The binder, a nanobody, covers a stretch of helix and the neighbouring loops on an N-acetyltransferase from Clostridium.

Target sequence: MKIRLIEEHELNKVKSIYDNVVKEMNLRGLYNWNESYPNTEIIFKDISNKHLYGIEASGEIVAVATINDYAYDVYNDIAWQVDGPFLSFHRIAVSPSHRGKGYGRKMIDFVEEMAKEKKCNSIRISAYHKNENAVNLYKNLGYVHVGEMMSMRDIVEPFLCLEKSIM

Starting nanobody: EVQLVESGGGVVQPGGSLRLSCAASGFTLSSLPSYWYRQAAGIERELIASINIEGDGLYVKSVKGRFTISRDNSENTMYLQMNSLRAEDTGLYYCATDRIRPPEFGDNLHWGQGTLVTVSS

This is the structural model for those sequences.
Amino acid sequence: MKIRLIEEHELNKVKSIYDNVVKEMNLRGLYNWNESYPNTEIIFKDISNKHLYGIEASGEIVAVATINDYAYDVYNDIAWQVDGPFLSFHRIAVSPSHRGKGYGRKMIDFVEEMAKEKKCNSIRISAYHKNENAVNLYKNLGYVHVGEMMSMRDIVEPFLCLEKSIM
Amino acid sequence: EVQLVESGGGVVQPGGSLRLSCAASGFTLSSLPSYWYRQAAGIERELIASINIEGDGLYVKSVKGRFTISRDNSENTMYLQMNSLRAEDTGLYYCATDRIRPPEFGDNLHWGQGTLVTVSS
């Protein structure tokens, strides 16, 4: 098992992972991801900017996440408890055929180790409030709910702002 | 106060070359990822090339090997060198850059006004 940057030639493999995850989410009534998000343009940008990481197991990409220090404008209005440099992850996805093997947790552990290596004070993320599995996972891993964004893209519903202190 | 101004568009024969420029003001271009998009008549804008903060370029398949994105940090200007132009390359070309603080709703890019490229025989 290896966690590494996704390369340009792997764009279609990553798109297939997101398509399968979106299909599964939509069957469960979650529509914050759809045919417009995450799309090929977003994946291309994440690869170009060297922010897209994947877990490779037995020669296959089984999970992906975008890792960067980007902040939304609304982050200025959130009562973050930890000041200073932060890292963020976005669009974390595990291939449906590889569920139940801890790859989501492994990706989050990798982000936390990267934050330590980069001397970040915290990790800041947002999560769609109806994605209870993701929200519960983050809370069980020590992420604290510190505020909300009321809309994201075309979705006029809360996205929870979560924070974990590093150090 | 952020502004992007494209120039260098024009009419060119198939097989020809053009160099587009995107002059930035109000921010440092090299501090954010930047992009070229194009829009053919009746079609949505499409991303064709990107340049990251390290200066590395990445291209969609339809332009790879023919187009080169670059940045001159001393001039705060991004370029798109377009070679081996085809009729299919005709369209409005826009430069764009990431926002430092994108809005929670709406477009997360700053856009130029566009420059027209016409490839005709």
């Amino acid at each position: 098992m290896k966690i590494r940057l996704i390369e340009e030639h792997e764009l279609n493999k990553v798109k297939s992972i997101y398509d399968n995850v979106v299909k599964e989410m939509n069957l469960r009534g979650l529509y914050n991801w759809n045919e417009s998000y995450p799309n090929t343009e977003i994946i291309f940008k994440d690869i170009s900017n060297k922010h897209l990481y994947g877990i490779e197991a037995s020669g296959e990409i089984v999970a992906v996440a975008t890792i960067n220090d980007y902040a939304y404008d609304v982050y200025n209005d959130i009562a973050w408890q930890v000041d200073g440099p932060f890292l963020s992850f976005h669009r974390i996805a595990v291939s449906p055929s590889h569920r139940g093997k801890g790859y989501g947790r492994k990706m989050i552990d990798f982000v936390e180790e990267m934050a330590k290596e980069k001397k970040c004070n915290s990790i800041r993320i947002s999560a769609y409030h109806k994605n209870e599995n993701a929200v519960n996972l983050y809370k069980n891993l020590g992420y604290v709910h510190v505020g909300e964004m009321m809309s994201m893209r075309d979705i006029v519903e809360p996205f929870l702002c979560l924070e974990k202190s590093i150090m | 106060e952020v502004q992007l101004v494209e120039s260098g568009g024009g009419v060119v024969q198939p097989g020809g070359s053009l160099r587009l420029s995107c002059a930035a003001s109000g921010f440092t271009l090299s501090s954010l990822p930047s992009y070229w998009y194009r829009q053919a008549a009746g079609i949505e804008r499409e991303l064709i090339a990107s340049i990251n903060i390290e200066g590395d370029g990445l291209y969609v398949k339809s332009v790879k090997g023919r187009f080169t994105i670059s940045r001159d940090n001393s001039e705060n200007t991004m370029y798109l060198q377009m070679n081996s132009l085809r009729a299919e390359d005709t369209g409005l070309y826009y430069c764009a850059t990431d926002r430092i603080r994108p809005p929670e709703f709406g477009d997360n890019l700053h856009w130029g006004q566009g420059t027209l490229v016409t490839v005709s025989s």

All structures here are computed, not measured, as is every verdict on whether binding rises, falls or holds. Residues are numbered sequentially along each chain, not by an antibody scheme. Substitutions are always in the binder, and each variant is made from and compared with the template, the best design so far.

## Positions 54 and 58

Is p.Glu54Asp + p.Leu58Ile worth making? Probably not; binding is predicted to fall. In CDR2, Asp54 forms a salt bridge with target Lys50, where glutamate has no steady partner. Leu58 rests against target Glu8, Phe44, Ile47 and Ser48, while isoleucine misses Ile47. Branching close to the backbone may suit this patch less well, but neither substitution is tested alone.

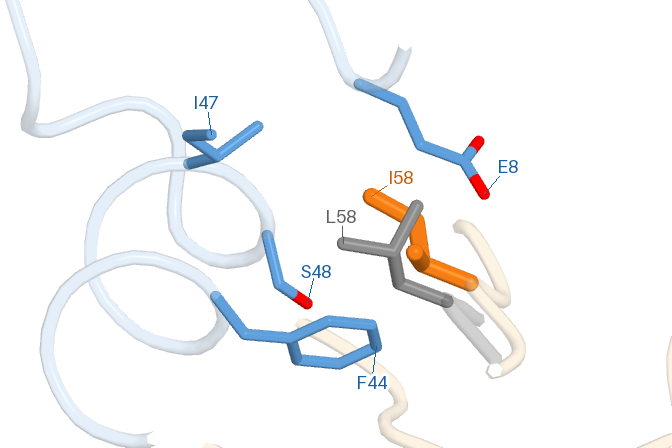
Close-up of p.Leu58Ile, with the old side chain gray, the new one orange, and target Glu8, Phe44, Ile47 and Ser48 blue. These views use one predicted model apiece and draw its polar contacts as dashes; the description keeps to bonds found in a majority of the models.

## Position 101

Does binding go down after p.Arg101Tyr? Yes, it is predicted to drop sharply. Arg101 in CDR3 lies against target Asp73 and hydrogen-bonds to Asn76. Tyrosine leans on target Val74 instead, and the binder shifts.

Binder Pro33 gains target Tyr70, and binder Arg99 gains a salt bridge and a backbone hydrogen bond with target Asp73. Meanwhile, binder Pro102 loses its backbone bond to that aspartate, and binder Glu104 leaves target Val74. The rigid ring may be hard to accommodate here.

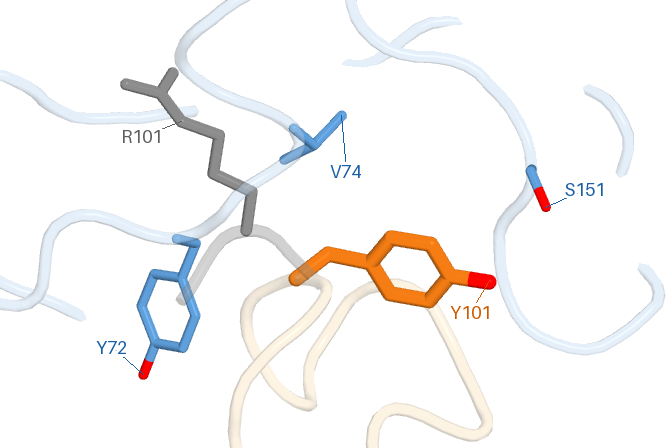
The p.Arg101Tyr site near target Tyr72, Val74 and Ser151, with the old binder laid onto the new pose.

## Position 56

Might p.Asp56Ser be expected to bind more poorly? Yes, poorer binding is expected. Asp56 in CDR2 only grazes target Lys50, and serine makes no steady contact, although binder Asp98 now packs against target Tyr70. Opposite charges attract even without close contact, so losing the negative charge may explain the decline.

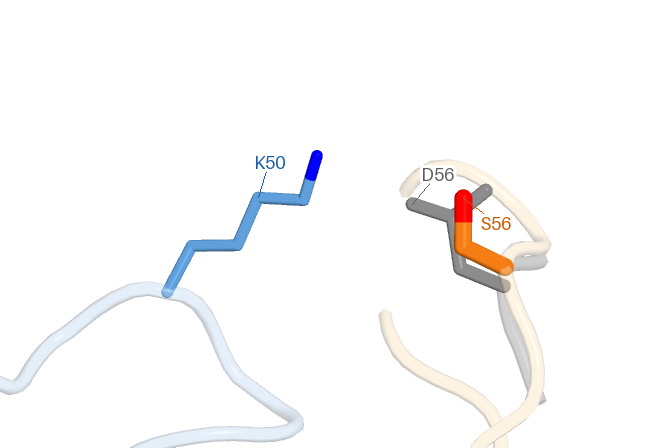
The p.Asp56Ser site beside target Lys50.

## Positions 52 and 104

Would p.Asn52Tyr + p.Glu104Ser pay off? Probably not; a large loss of binding is predicted. In the template, CDR2 Asn52 hydrogen-bonds to the backbone of target Ser48, and CDR3 Glu104 lies against target Val74. The variant cannot be placed reliably on the target, so its contacts are unknown and neither substitution can be singled out.

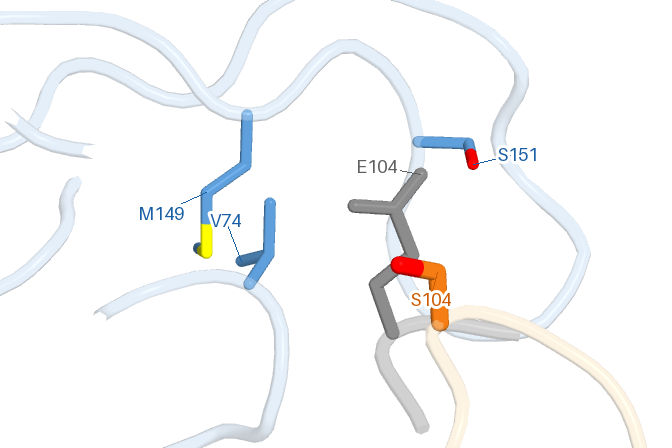
The p.Glu104Ser site near target Val74, Met149 and Ser151, with the variant laid onto the template's pose.

## Glycine at position 35

After p.Tyr35Gly, does binding weaken? Yes, the predicted fall is steep. Tyr35 in CDR1 packs against target Lys45 and hydrogen-bonds to Asn49, one helical turn away. Glycine has no side chain for either job, which may be why no dependable binding arrangement emerges.

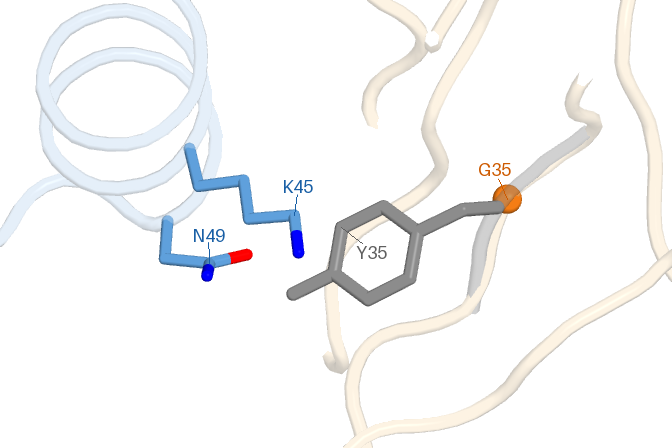
The p.Tyr35Gly site near target Lys45 and Asn49, with the variant laid onto the template's pose.

## Phenylalanine at position 35

Might the more conservative p.Tyr35Phe bind less well than the template? Yes, much poorer binding is expected, and the binder's placement is again uncertain. Phenylalanine retains the ring but lacks the hydroxyl that bonds to target Asn49, suggesting that this template leans heavily on that hydrogen bond.

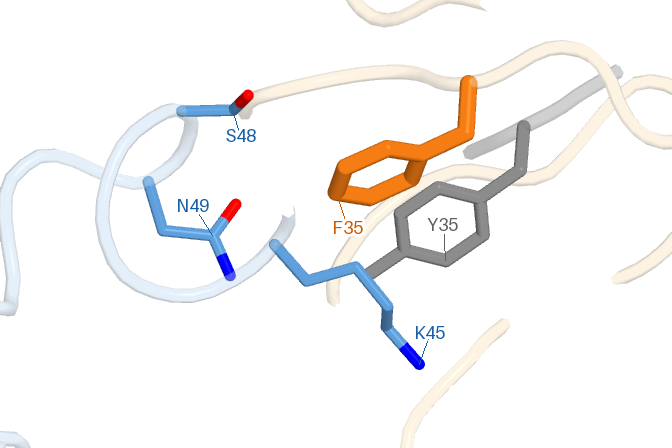
The p.Tyr35Phe site with target Lys45, Ser48 and Asn49.

## Positions 35 and 102

Is p.Tyr35Lys + p.Pro102Val worthwhile? Probably not; binding is predicted to fall a long way. Lysine replaces the ring and hydroxyl that meet target Lys45 and Asn49. Valine replaces a CDR3 proline that sits against target Tyr72 and shares a backbone hydrogen bond with Asp73. No trustworthy pose results, and either substitution could contribute.

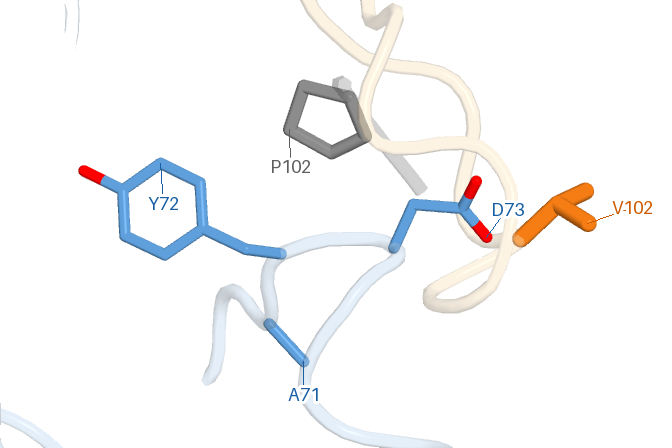
The p.Pro102Val site near target Ala71, Tyr72 and Asp73, with the variant laid onto the template's pose.

## Glycine at position 101

Does p.Arg101Gly lower binding? No, predicted binding goes up instead. Glycine gives up arginine's contacts with target Asp73 and Asn76 and merely brushes Tyr72 and Val74. Binder Arg99 takes hold of target Asp73 by a salt bridge and a backbone bond, and binder Pro33 meets target Tyr70. Binder Pro102 loses its backbone bond, and binder Glu104 its contact with target Val74.

Tyrosine at 101 brings the same exchanges elsewhere, so they cannot explain the gain alone. Glycine's smallness and flexibility may let the loop make them without strain. This variant becomes the template.

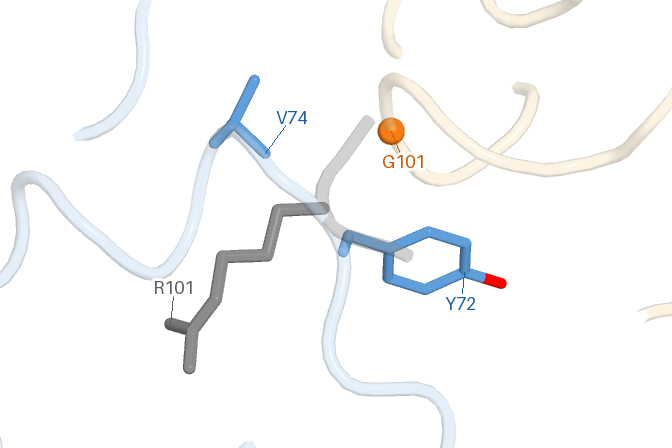
The p.Arg101Gly site near target Tyr72 and Val74, with the old binder laid onto the new pose.

## Position 32

Should poorer binding be expected from p.Leu32Tyr? No; it is predicted to bind better. Leu32 in CDR1 has no steady partner, whereas tyrosine hydrogen-bonds to the backbone of target Ala71. Binder Pro102 also gains contact with target His90. A longer, polar-tipped side chain appears to put an idle position to work, and Tyr32 is carried forward.

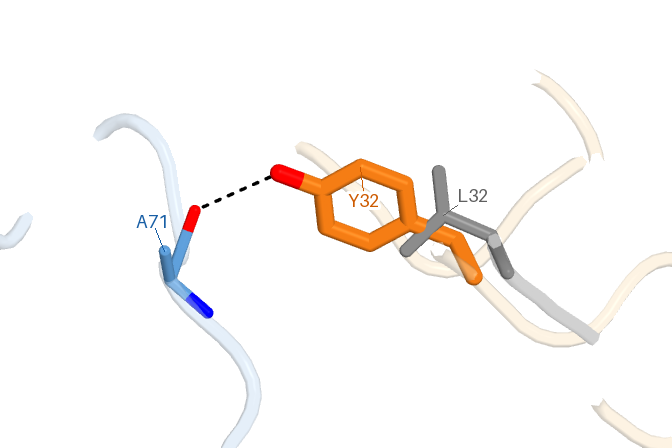
The p.Leu32Tyr site beside target Ala71.

## Position 109

Is there a case for p.Leu109Phe? Probably not; a large drop in binding is predicted. Leu109 in CDR3 scarcely reaches target Lys45, while phenylalanine settles against it. This added contact does not explain the loss, though the ring might crowd a lysine already engaged by other binder residues.

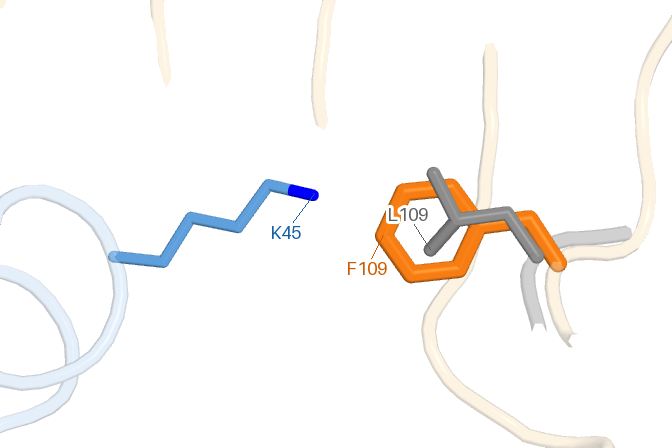
The p.Leu109Phe site beside target Lys45.

## Positions 58 and 100

Does binding decline with p.Leu58Met + p.Ile100Arg? No, it is predicted to rise. In this template, Leu58 contacts target Glu8, Phe44 and Ser48, and the longer, flexible methionine reaches Ile47 as well. In CDR3, Arg100 preserves isoleucine's backbone bonds with target Asp73 and Val74, while binder His110 gains a hydrogen bond to that aspartate. The credit cannot be divided, and both substitutions enter the template.

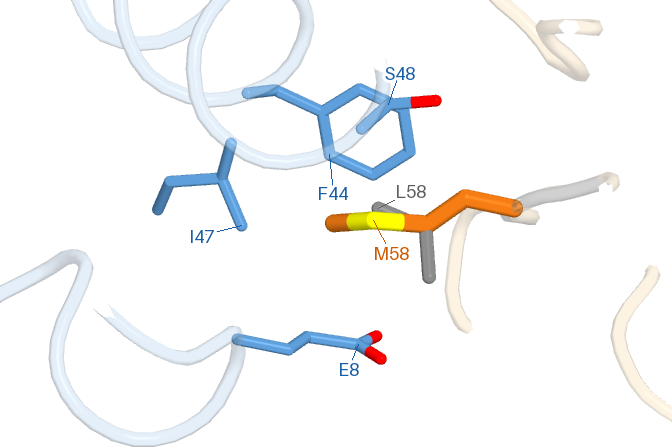
The p.Leu58Met site with target Glu8, Phe44, Ile47 and Ser48.

## Position 52

Might p.Asn52Ser bind more weakly? No; similar binding is expected. Asn52 bonds to the backbone of target Ser48 and rests on Asn49, while serine only skims both. Binder Asp56 gains packing against target Lys50, which may compensate. The template keeps asparagine.

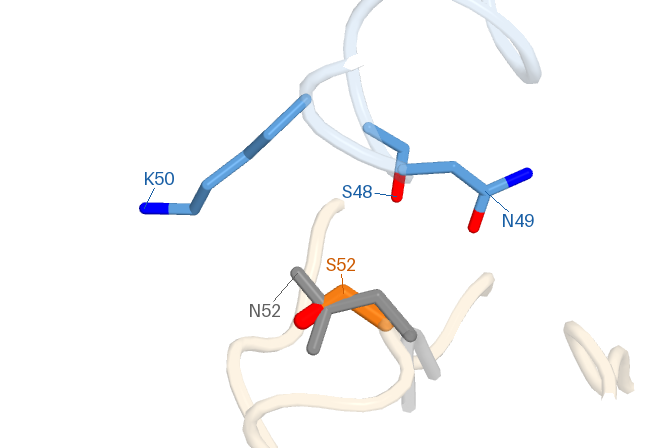
The p.Asn52Ser site with target Ser48, Asn49 and Lys50.

## Position 106

Is p.Gly106Gln worth adopting? Not for binding; little change is expected. In CDR3, glutamine turns glycine's glancing contact with target Arg153 into real packing. However, binder Pro102 leaves target His90, and binder Phe105 loses a backbone bond with target Met152. These effects may cancel, and glycine stays.

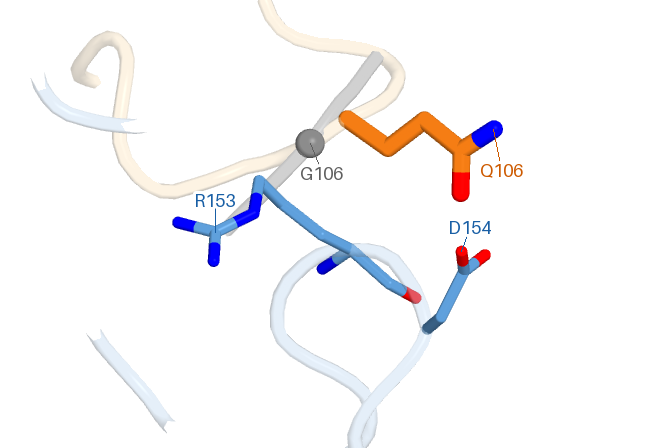
The p.Gly106Gln site near target Arg153 and Asp154.

## Position 50

Does binding fall after p.Ser50Val? No, it is predicted to stay about level. Ser50 in CDR2 hydrogen-bonds to target Ser48, whereas valine packs against that residue and target Phe44. Binder Met58 also loses target Ile47. Nonpolar packing seems to make up for the losses, but the template retains serine.

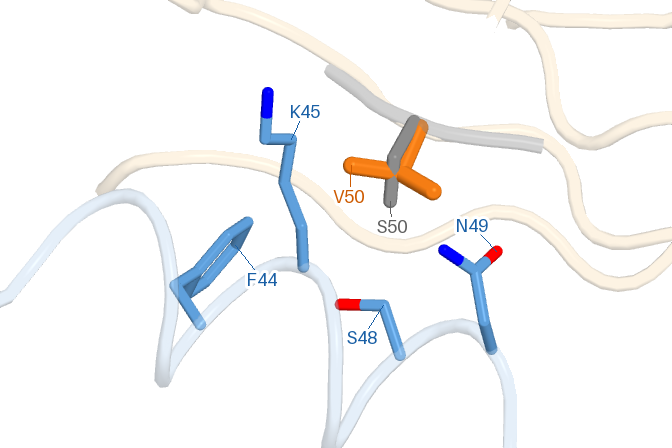
The p.Ser50Val site with target Phe44, Lys45, Ser48 and Asn49.

## Tryptophan at position 35

Might p.Tyr35Trp make a poorer binder? Yes, weaker binding is expected. Tryptophan still lies against target Lys45 but lacks tyrosine's bond to Asn49. Binder Pro102 and Pro103 also lose target His90 and Arg91, respectively. A larger ring apparently cannot replace a well-placed hydroxyl.

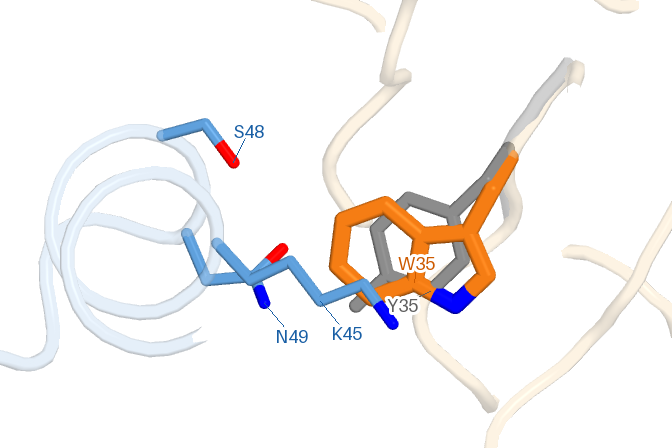
The p.Tyr35Trp site with target Lys45, Ser48 and Asn49.

## Positions 33 and 103

Would p.Pro33Tyr + p.Pro103Trp be worth it? Probably not; binding is predicted to decrease. In CDR1, Tyr33 keeps proline's contacts with target Asn49 and Tyr70, adding packing and a hydrogen bond with His51. In CDR3, Pro103 fits against target Tyr37, Ile42 and Arg91, of which tryptophan keeps only Ile42.

The binder shifts, and its Arg99 lets go of target Asp73. Replacing compact prolines with bulky rings may reshape the loops, though the two effects cannot be separated.

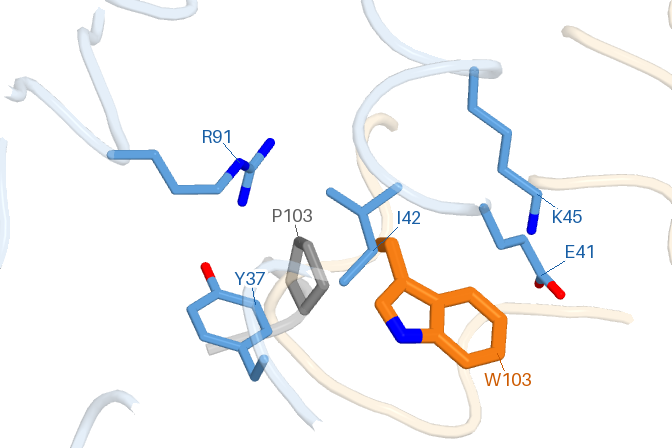
The p.Pro103Trp site with target Tyr37, Glu41, Ile42, Lys45 and Arg91.

## Positions 58 and 107

Does p.Met58Ile + p.Asp107Asn reduce binding? Yes, predicted binding goes down. Isoleucine keeps target Phe44 and Ser48 but loses Glu8 and Ile47, and binder Val60 parts from target Phe44. In CDR3, Asn107 loses aspartate's faint contact with target Met152. Both variants containing Ile58 fare worse, hinting at a poor fit, but each carries a second substitution.

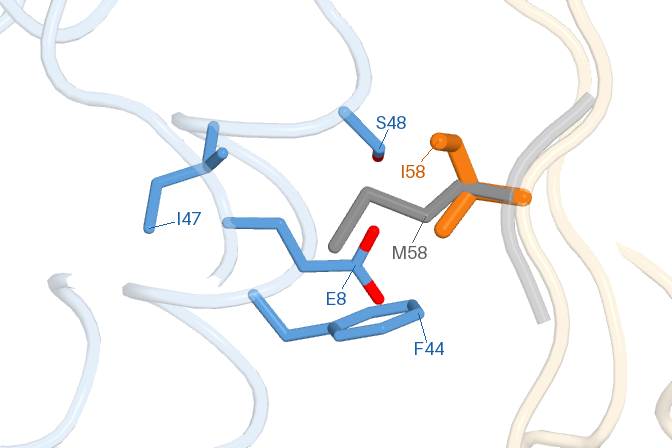
The p.Met58Ile site with target Glu8, Phe44, Ile47 and Ser48.

## Phenylalanine at position 35, revisited

Might p.Tyr35Phe bind more poorly on the current template? Yes, poorer binding is expected. The ring stays against target Lys45, but the bond to Asn49 disappears. This time the binder keeps a defined pose and the penalty is smaller, perhaps because contacts gained elsewhere help hold it in place.

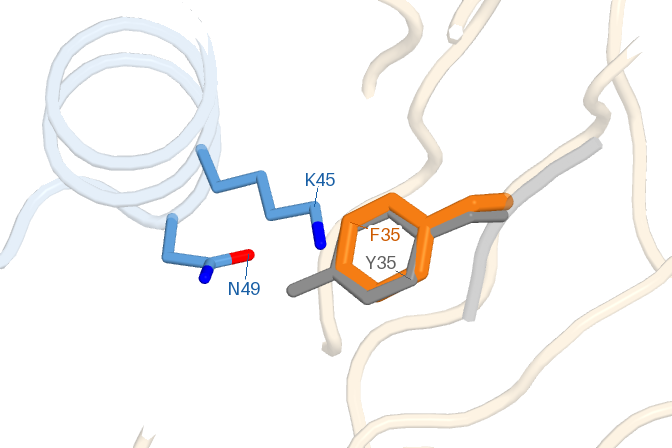
The p.Tyr35Phe site with target Lys45 and Asn49.

## The resulting design

The best design carries p.Leu32Tyr + p.Leu58Met + p.Ile100Arg + p.Arg101Gly. It is predicted to bind far better than the starting nanobody, and its interface is modelled with confidence.

Final sequence: EVQLVESGGGVVQPGGSLRLSCAASGFTLSSYPSYWYRQAAGIERELIASINIEGDGMYVKSVKGRFTISRDNSENTMYLQMNSLRAEDTGLYYCATDRRGPPEFGDNLHWGQGTLVTVSS

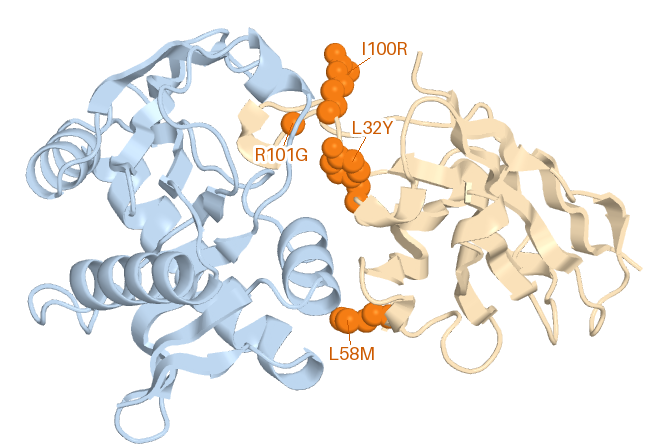
The whole final complex, with the target pale blue, the binder pale orange, and side chains that differ from the start as orange spheres.

## What this target wants

Along the target helix, the predictions favor tyrosine at binder position 35, supplying a ring for target Lys45 and a hydroxyl for Asn49. The binder's framework contributes too: its Tyr37 hydrogen-bonds to target Glu41 and Lys45, its Leu47 and Val60 cover target Phe44, and its Lys64 pairs with target Glu8. In CDR2, an acidic residue at 56 is favored opposite target Lys50, as is a flexible Met58, at least alongside binder Arg100. Valine at 50 and serine at 52 are each tolerated.

Around target Tyr70 to Val74, the predictions favor a hydrogen-bonding tyrosine at binder position 32 and glycine at 101. Binder Arg99 and Arg100 pair with the target backbone here, and the former adds a salt bridge to target Asp73. Further along, binder Pro102 and Pro103 provide compact packing, binder Glu104 pairs with target Arg91, and binder Phe105 covers target Met149 and Phe159, although none of these four positions is tested alone.

The predictions argue against replacing binder Tyr35, exchanging Asp56 for serine, or introducing tyrosine at 101 or phenylalanine at 109. Isoleucine at 58 and bulky aromatics at 33, 52 and 103 also look unfavorable, though only from paired substitutions.